# Reading side-chain swaps in an antibody Fv against a Bradyrhizobium HemN C-terminal domain-containing protein

The chemical problem at this site is how to cover exposed hydrophobic side chains while accommodating the charges around them. The target, a HemN C-terminal domain-containing protein from Bradyrhizobium, presents methionines, leucines and a valine on helices edged with glutamates and lysines, plus a short loop with accessible backbone.

Target sequence: MILQDRRRASTAAVGTKRWIMNLKAMVQIDVLEKPIERIKETCVMMGITEKFERALPELETFLEGEVAKGETRETRLTYDGLCYLKQIFARK

Starting Fv: VH: EVQLVQSGAEVKKPGASVKVSCKASGYTETSHDIHWVRQAPGQGLEWIGGIFLYRGKAIYRRKFQGRVTMTADTSTSTVYMELSSLRSEDTAVYYCARIKAASFDYWGQGTLVTVSS VL: DVQVTQSPSSLSASVGDRVTITCRSSQSLLNSFDLNFLSWYLHKPGKAPQLLIYEASNRASGVPDRFSGSGSGTDFTLTISSLQPEDFATYYCMQFAHIPATFGQGTKVEIK

Backbone model:
Amino acid sequence: MILQDRRRASTAAVGTKRWIMNLKAMVQIDVLEKPIERIKETCVMMGITEKFERALPELETFLEGEVAKGETRETRLTYDGLCYLKQIFARK
Amino acid sequence: EVQLVQSGAEVKKPGASVKVSCKASGYTETSHDIHWVRQAPGQGLEWIGGIFLYRGKAIYRRKFQGRVTMTADTSTSTVYMELSSLRSEDTAVYYCARIKAASFDYWGQGTLVTVSS
Amino acid sequence: DVQVTQSPSSLSASVGDRVTITCRSSQSLLNSFDLNFLSWYLHKPGKAPQLLIYEASNRASGVPDRFSGSGSGTDFTLTISSLQPEDFATYYCMQFAHIPATFGQGTKVEIK
């Protein structure tokens, strides 16, 4: 059984440095929240929720990269995320 | 071990309603939704609809829209299908099934609903 | 609604025979993820259907390797390489690339 700390993303007991990093991370999370939700809903409606859940870590990393390049438009991030899932689902 | 256990057979008169239950066990994920399929005597399989546990949303085949309601009780891992205004052509075995990869990988044992005057 | 039509509607075969059933869809079942949402089921009277093949060609868990699926788009085939006594049943294809999900009319495989 693998045990994971419940507060892993925010469990750092580090003081003021954590606030600055957390603020930047919070901005990226806000931008990605709706695109990821729309992508999840698409997969749920298609009956492939398990494929989405397996792909989610890679999808998050990919979309974070797109935001780092300057993309903030919800509809573009949603479309790019769906195209990226297509590549993940094609493996094997 | 995934199991879907349905409620027992029902005999109903035309115009009545029936509520069939489907209790899931053996998995802890909420990623697999439940759909309903029926088979009338001498007929093939017919999809009725499904409920998405993610937001409690349901979709129904158009011919059942307005007569069918699907609900879930997540505390008991049970899904319900209620079919109202029953007709003799609603006589069928009703199955619940788990969706995975756009396919039905586990099925309940079936519930015979007989509608007769 | 998308129609899926099976051929043949019934067939007679002996144990050890190779059996082929086709399923033809009125619309492509290849979705935007390039996945064919076509599945095959085995159904015996008094029992629940059993999934055999998902996504056109993948065997479900516990399904013997004598069962195989092929095809893409609109034309799909289920093959049983060597029919066994437990394989006499009705077979259905189902599409869920489009809502509503639709089943073929069934193919009854009977003992000769």
């Amino acid at each position: 059984m693998i045990l994971q700390d419940r507060r892993r993303a925010s469990t750092a007991a580090v003081g003021t440095k954590r606030w600055i990093m957390n603020l930047k991370a919070m901005v990226q999370i806000d931008v990605l929240e709706k695109p990821i939700e729309r992508i999840k809903e698409t997969c749920v409606m298609m009956g492939i929720t398990e494929k989405f859940e397996r792909a989610l870590p890679e999808l998050e990393t990919f979309l974070e990269g797109e935001v780092a390049k300057g993309e903030t438009r919800e509809t573009r991030l949603t479309y790019d995320g769906l195209c990226y899932l297509k590549q993940i689902f094609a493996r094997k | 071990e995934v199991q879907l256990v349905q409620s027992g057979a029902e005999v109903k008169k035309p115009g009545a309603s029936v509520k069939v239950s489907c209790k899931a066990s053996g998995y802890t994920e909420t990623s697999h939704d439940i759909h309903w399929v029926r088979q009338a005597p001498g007929q093939g399989l017919e999809w009725i609809g499904g409920i998405f546990l993610y937001r409690g949303k349901a979709i129904y085949r158009r011919k059942f829209q307005g007569r069918v309601t699907m609900t879930a009780d997540t505390s008991t891992s049970t899904v319900y299908m209620e079919l109202s205004s029953l007709r003799s052509e609603d006589t069928a075995v009703y199955y619940c099934a788990r969706i995975k990869a756009a396919s039905f990988d586990y099925w309940g044992q079936g519930t015979l609903v007989t509608v007769s005057s | 609604d998308v129609q899926v039509t099976q051929s043949p509607s019934s067939l007679s075969a002996s144990v050890g025979d190779r059996v082929t059933i086709t399923c033809r869809s009125s619309q492509s079942l290849l979705n935007s993820f390039d996945l064919n949402f076509l599945s095959w089921y085995l159904h015996k009277p008094g029992k629940a259907p059993q999934l055999l093949i998902y996504e056109a060609s993948n065997r479900a868990s516990g399904v013997p390797d004598r069962f195989s699926g092929s095809g893409s788009g609109t034309d799909f085939t289920l093959t049983i390489s060597s029919l066994q006594p437990e394989d006499f049943a009705t077979y259905y294809c189902m599409q869920f690339a489009h809502i509503p999900a639709t089943f073929g009319q069934g193919t009854k495989v009977e003992i000769k």

All structures and outcomes here come from computation, with nothing measured at the bench. Binder residues carry VH or VL and are numbered sequentially along each chain; residues without that label belong to the target. Each variant is built on, and compared with, the best design so far, called the baseline.

## VH F52N + VL D34S

After VH F52N + VL D34S, the predicted affinity is far lower. In the baseline, VH Phe52 in CDR-H2 covers Val44 and Met45, while VL Asp34 in CDR-L1 forms a salt bridge with Lys86. The variant cannot be placed reliably on the target. Losing either the hydrophobic cover or the charge pair could be responsible.

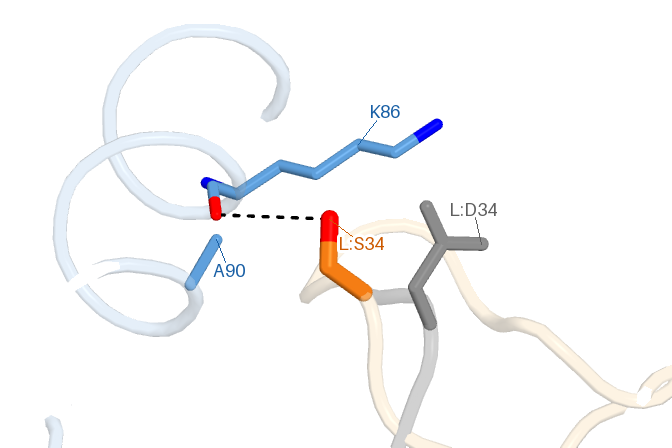
VL D34S near target Lys86 and Ala90, with the old side chain gray, the new one orange and target residues blue. Only one of the repeated predictions is pictured each time, with dashes for its possible hydrogen bonds; a bond that most other predictions lack is treated as absent in the text.

## VH F52P + VH R55G

The modeled interaction suffers with VH F52P + VH R55G. The binder sits differently: VH Pro52 meets Thr49 instead of Val44 and Met45, and VH Gly55 has nothing to replace the arginine's salt bridge to Glu37. Proline and glycine both alter backbone preferences, so CDR-H2 may also change shape.

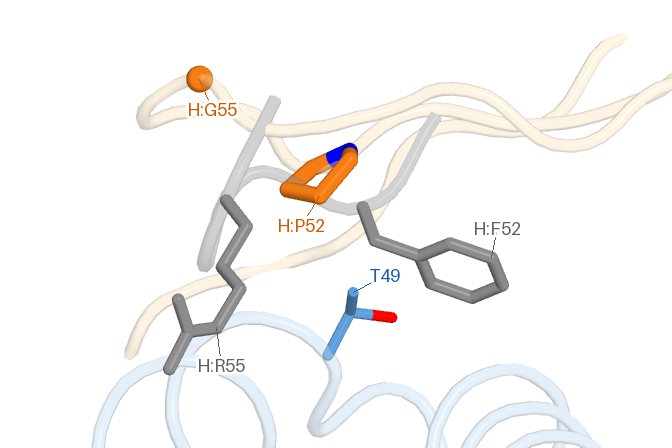
VH F52P + VH R55G near target Thr49, with the old binder laid onto the new pose.

## VH H32Y + VH A101D

Checked in silico, VH H32Y + VH A101D looks like an upgrade. VH Asp101 in CDR-H3 keeps the main-chain hydrogen bond to Gly47, drops the one to Glu50 and adds a salt bridge with Lys51. In CDR-H1, VH His32 grazes Glu50, whereas the tyrosine has no consistent partner here. The new charge pair is a plausible explanation, but neither swap is tested alone. Both enter the baseline.

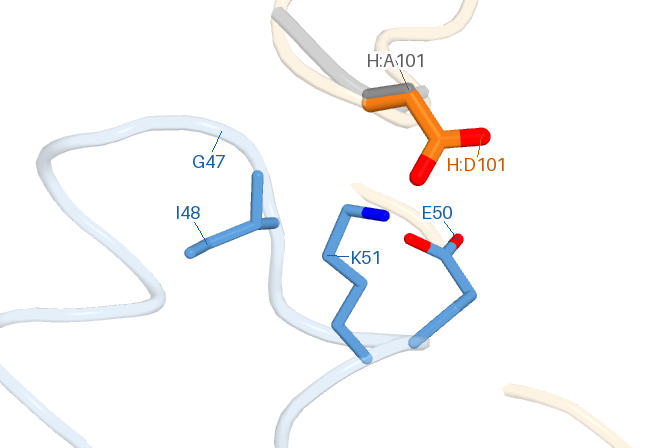
VH A101D beside target Gly47, Ile48, Glu50 and Lys51.

## VL F33W + VL L35I

Modeling suggests that VL F33W + VL L35I greatly loosens binding. VL Phe33 in CDR-L1 nestles among Cys43, Met46, Ile48, Leu82, Leu85, Lys86 and Phe89, and VL Leu35 leans on Lys51. No dependable complex emerges for the variant. The indole may be too large for that pocket, or the beta-branched isoleucine may disturb the loop.

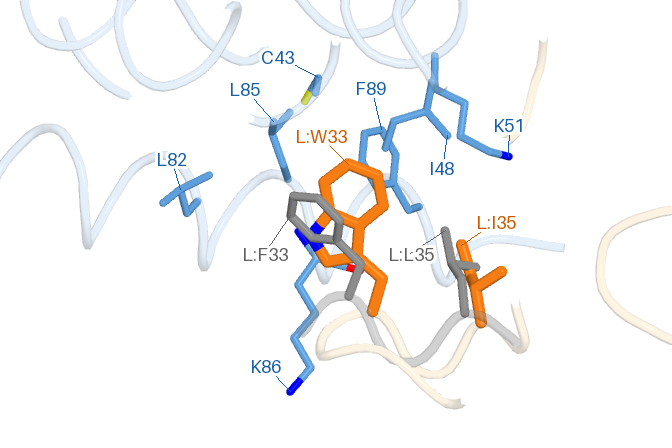
VL F33W + VL L35I laid onto the baseline pose, among target residues including Ile48, Lys51, Leu85 and Phe89.

## VL N31Q

After VL N31Q, the computed affinity falls sharply. VL Asn31 in CDR-L1 rests against Met46, while the glutamine variant has no trustworthy binding geometry. Since the amide is retained, the extra methylene presumably crowds the site or upsets the loop that presents VL Phe33.

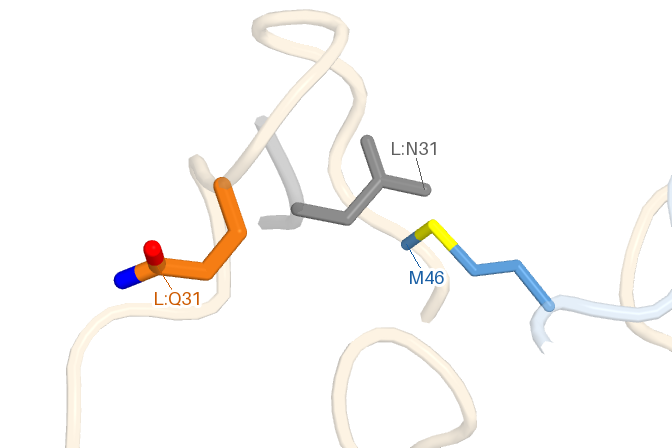
VL N31Q beside target Met46.

## VH I59F

The predicted interaction suffers badly with VH I59F. VH Ile59 in CDR-H2 lies against Met45, and with phenylalanine there the binder's placement becomes uncertain. Both side chains are hydrophobic, which points to the ring's size or shape as the likely problem.

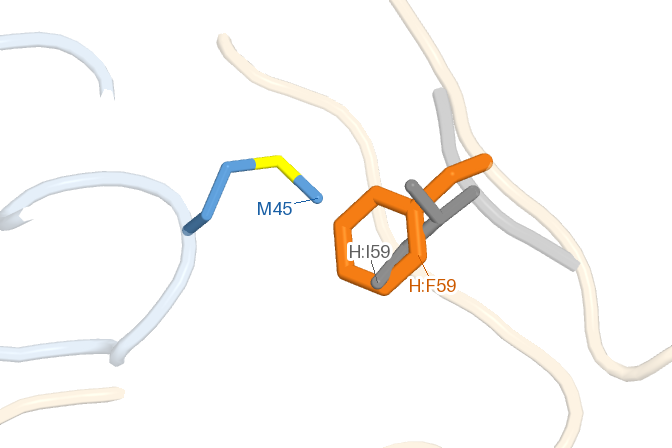
VH I59F laid onto the baseline pose, next to target Met45.

## VH T30K

In silico, VH T30K looks like a wash, so the threonine stays. Both side chains only brush Glu53 from CDR-H1. Lysine could in principle pair with that glutamate, but no salt bridge appears, perhaps because both charges are well served by water.

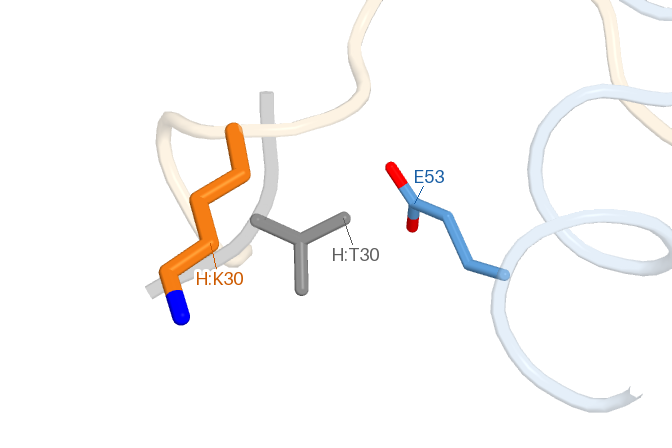
VH T30K near target Glu53.

## VH D101E

The modeled complex suggests that VH D101E loosens binding. Glutamate preserves the Gly47 backbone bond and the Lys51 salt bridge, and adds packing against Lys51 and a bridge to Arg54. These contacts do not explain the loss, though ordering a longer side chain may carry a cost. VH Asp101 stays.

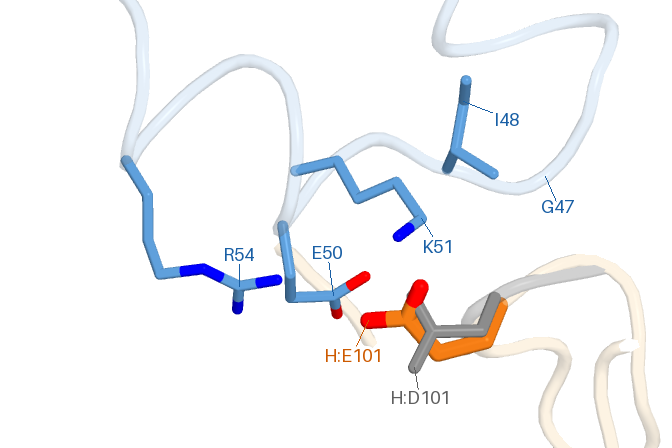
VH D101E with target Gly47, Glu50, Lys51 and Arg54.

## VH I59Y

After VH I59Y, the expected affinity is much lower. Isoleucine contacts Met45, whereas tyrosine, like phenylalanine, leaves no credible bound arrangement. The shared result suggests that an aromatic ring fits poorly here, with or without a hydroxyl.

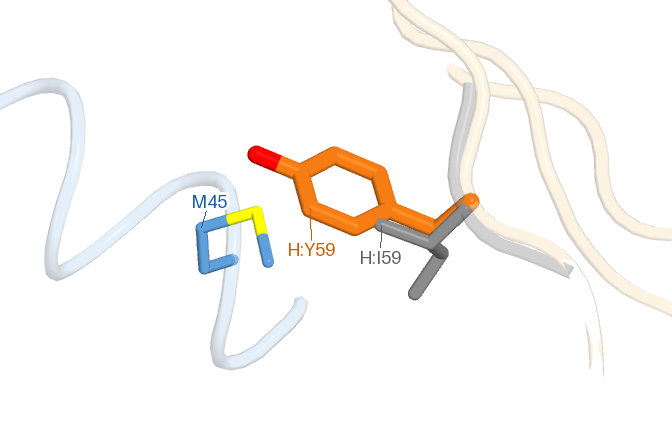
VH I59Y laid onto the baseline pose, next to target Met45.

## VL F33D

The computed interaction suffers severely with VL F33D. The swap removes the ring from the pocket around Met46, Ile48 and Leu85, and the variant finds no convincing orientation. Burying a carboxylate among nonpolar groups is expensive, and nearby Lys86 apparently cannot compensate.

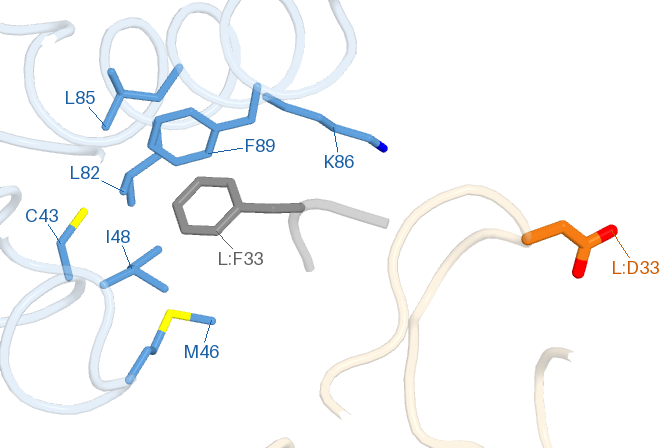
VL F33D laid onto the baseline pose, among target residues including Met46, Ile48, Leu85 and Lys86.

## VH I99R

Checked computationally, VH I99R comes out as an upgrade and joins the baseline. VH Ile99 in CDR-H3 simply sits against Gly47. Arginine does that too and also hydrogen-bonds to the backbone of Val44 and Met45, near a helix end where carbonyls tend to be available. Elsewhere, VH Tyr54 gains contact with Val44 and VL Asn31 loses Met46. The benefit could come from the hydrogen bonds or from the fit of a longer, more flexible chain.

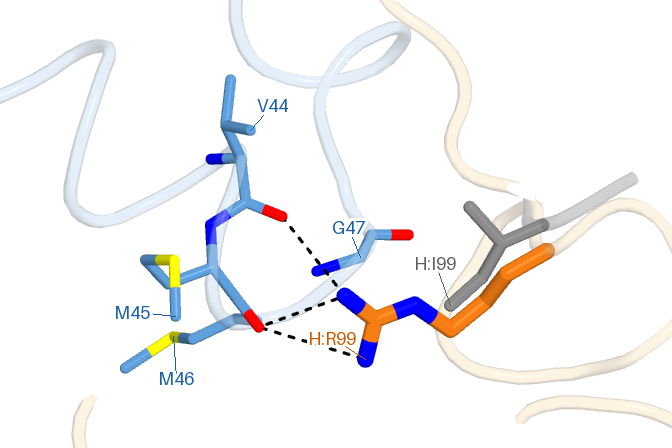
VH I99R beside target Val44, Met45, Met46 and Gly47.

## VH S31T

The modeled complex suggests that VH S31T leaves binding about the same. VH Ser31 in CDR-H1 now hydrogen-bonds through its backbone to Thr49, while threonine makes no persistent contact. That bond seems to be worth little, and the baseline stands.

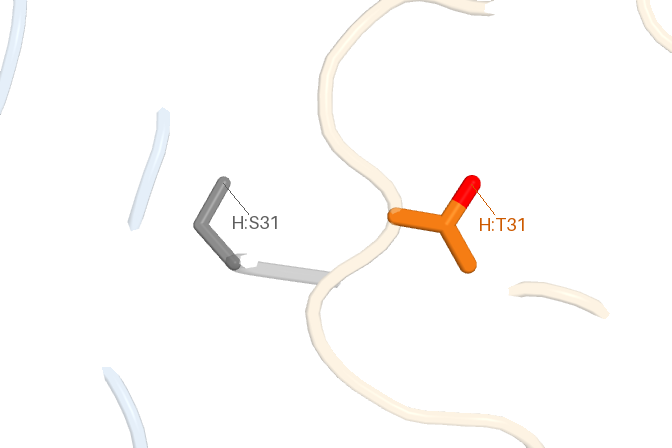
VH S31T with the old binder laid onto the new pose and no target residue close enough to draw.

## VH R99M

After VH R99M, the predicted affinity is about the same. Methionine stays against Gly47 but gives up the bonds to Val44 and Met45. Meanwhile VH Ser31 picks up Glu53, VH Tyr32 meets Glu50 and VL Asn31 regains Met46, as VL Leu35 leaves Lys51. Either these shifts compensate, or reach matters more here than charge and hydrogen bonding. Arginine is retained.

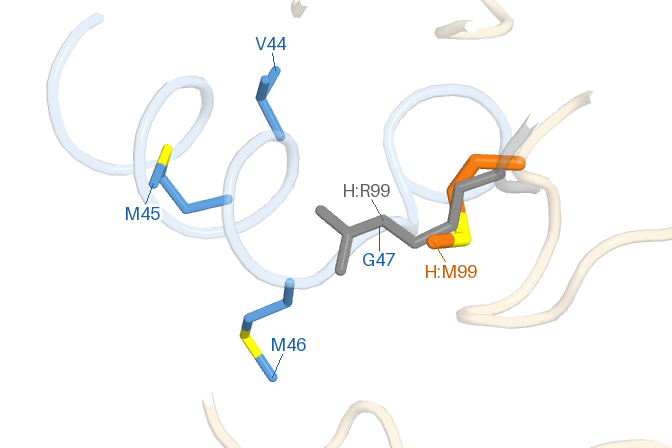
VH R99M beside target Val44, Met45, Met46 and Gly47.

## VH R99N

The modeled interaction suffers heavily with VH R99N. Asparagine loses the bonds to Val44 and Met45 and hardly reaches Gly47. Methionine manages without those bonds, so the likelier fault is a short, polar side chain that leaves the space unfilled.

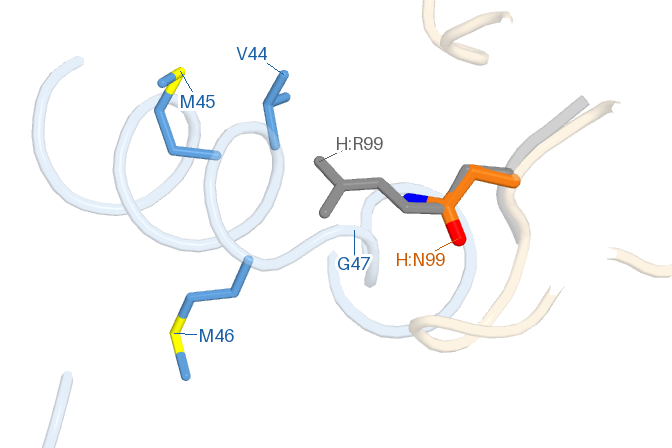
VH R99N beside target Val44, Met45, Met46 and Gly47.

## VH Y54H

Run in silico, VH Y54H looks neutral and is not carried forward. VH Tyr54 in CDR-H2 lies across Lys40, Glu41 and Val44, while histidine just skims Glu41. The salt bridge from VH Asp101 to Lys51 also disappears. The contacts do not explain why this costs so little, which is a reason not to overvalue any one of them.

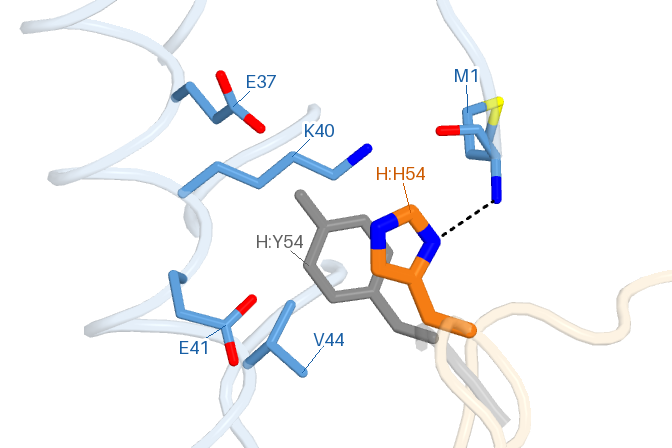
VH Y54H near target Glu37, Lys40, Glu41 and Val44.

## VL L35F + VL E55Q

The modeled complex suggests that VL L35F + VL E55Q makes little difference to binding. VL Phe35 keeps the leucine's contact with Lys51 and adds Phe89, while VL Gln55 in CDR-L2 forfeits the salt bridge to Lys51. Nearby, VL Ser32 gains a backbone hydrogen bond to Lys86, VL Phe33 loses Cys43, and VL Asp34 stops packing against Lys86. Gains and losses may cancel, and neither swap is kept.

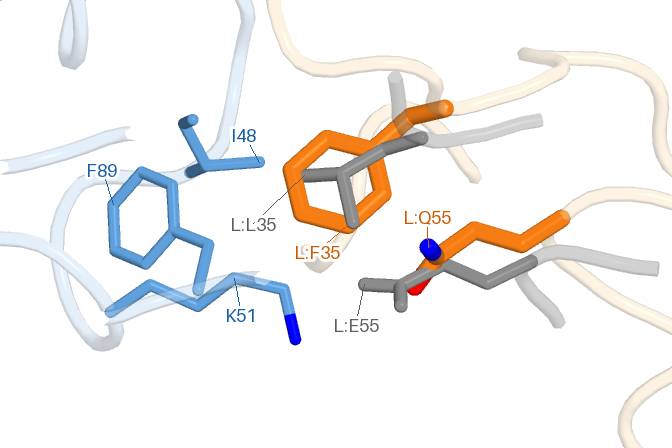
VL L35F + VL E55Q with target Ile48, Lys51 and Phe89.

## VH S31A + VL S57T

After VH S31A + VL S57T, the computed affinity is essentially unchanged, and the baseline stays. VH Ala31 trades the serine's backbone bond to Thr49 for glancing contact with Thr49 and Glu53. VL position 57 in CDR-L2 has no stable partner with either side chain. Both positions appear peripheral.

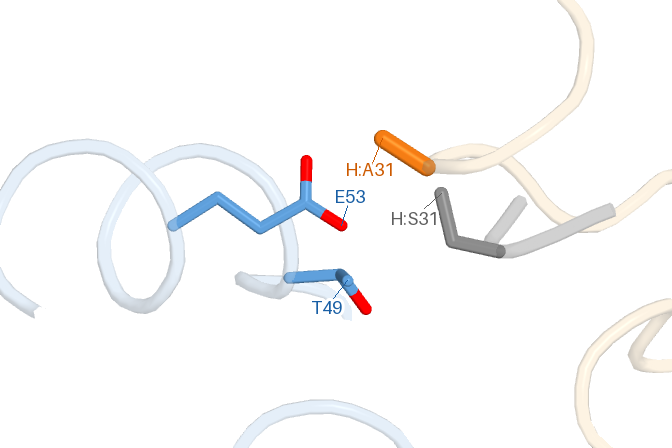
VH S31A near target Thr49 and Glu53.

## VL S32I

The predicted interaction benefits from VL S32I, which is kept. VL Ser32 in CDR-L1 makes only marginal contact with Met46 and Lys86, whereas isoleucine settles against Leu82, probably extending the hydrophobic patch around VL Phe33. VH Tyr32 also gains a hydrogen bond to Glu50 and VL Asn31 returns to Met46, so some of the benefit may be indirect.

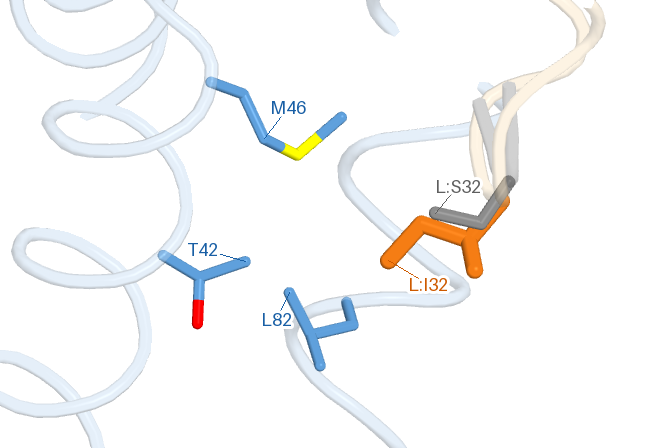
VL S32I with target Thr42, Met46 and Leu82.

## VH H32Y + VH I99R + VH A101D + VL S32I

The best design overall carries these swaps and is predicted to bind far better than the start, with a confidently modeled interface.

Final Fv: VH: EVQLVQSGAEVKKPGASVKVSCKASGYTETSYDIHWVRQAPGQGLEWIGGIFLYRGKAIYRRKFQGRVTMTADTSTSTVYMELSSLRSEDTAVYYCARRKDASFDYWGQGTLVTVSS VL: DVQVTQSPSSLSASVGDRVTITCRSSQSLLNIFDLNFLSWYLHKPGKAPQLLIYEASNRASGVPDRFSGSGSGTDFTLTISSLQPEDFATYYCMQFAHIPATFGQGTKVEIK

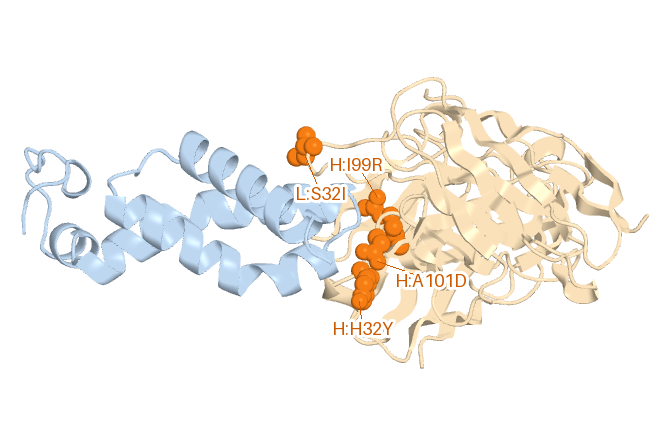
The whole final complex, with the target pale blue, the binder pale orange and side chains that differ from the start as orange spheres.

## What this target wants from a binder

The predictions favor a hydrophobic anchor from CDR-L1, with VL Phe33 in the pocket around Met46, Ile48 and Leu85, and VL Ile32 against Leu82. In CDR-H3 they favor backbone bonds to Gly47, a long side chain such as arginine or methionine at VH 99, and aspartate over glutamate at VH 101, facing Lys51.

The favored design also keeps VH Phe52 over Val44 and Met45, VH Arg55 opposite Glu37 and Glu41, and VL Asp34 opposite Lys86, although these positions are only tested in paired swaps. VH positions 30, 31 and 54 tolerate the replacements tried.

The models argue against aromatic rings at VH 59, a short polar residue at VH 99, lengthening VL Asn31 to glutamine and putting an acid at VL 33. Tryptophan at VL 33 is also suspect, though its effect cannot be separated from that of isoleucine at VL 35.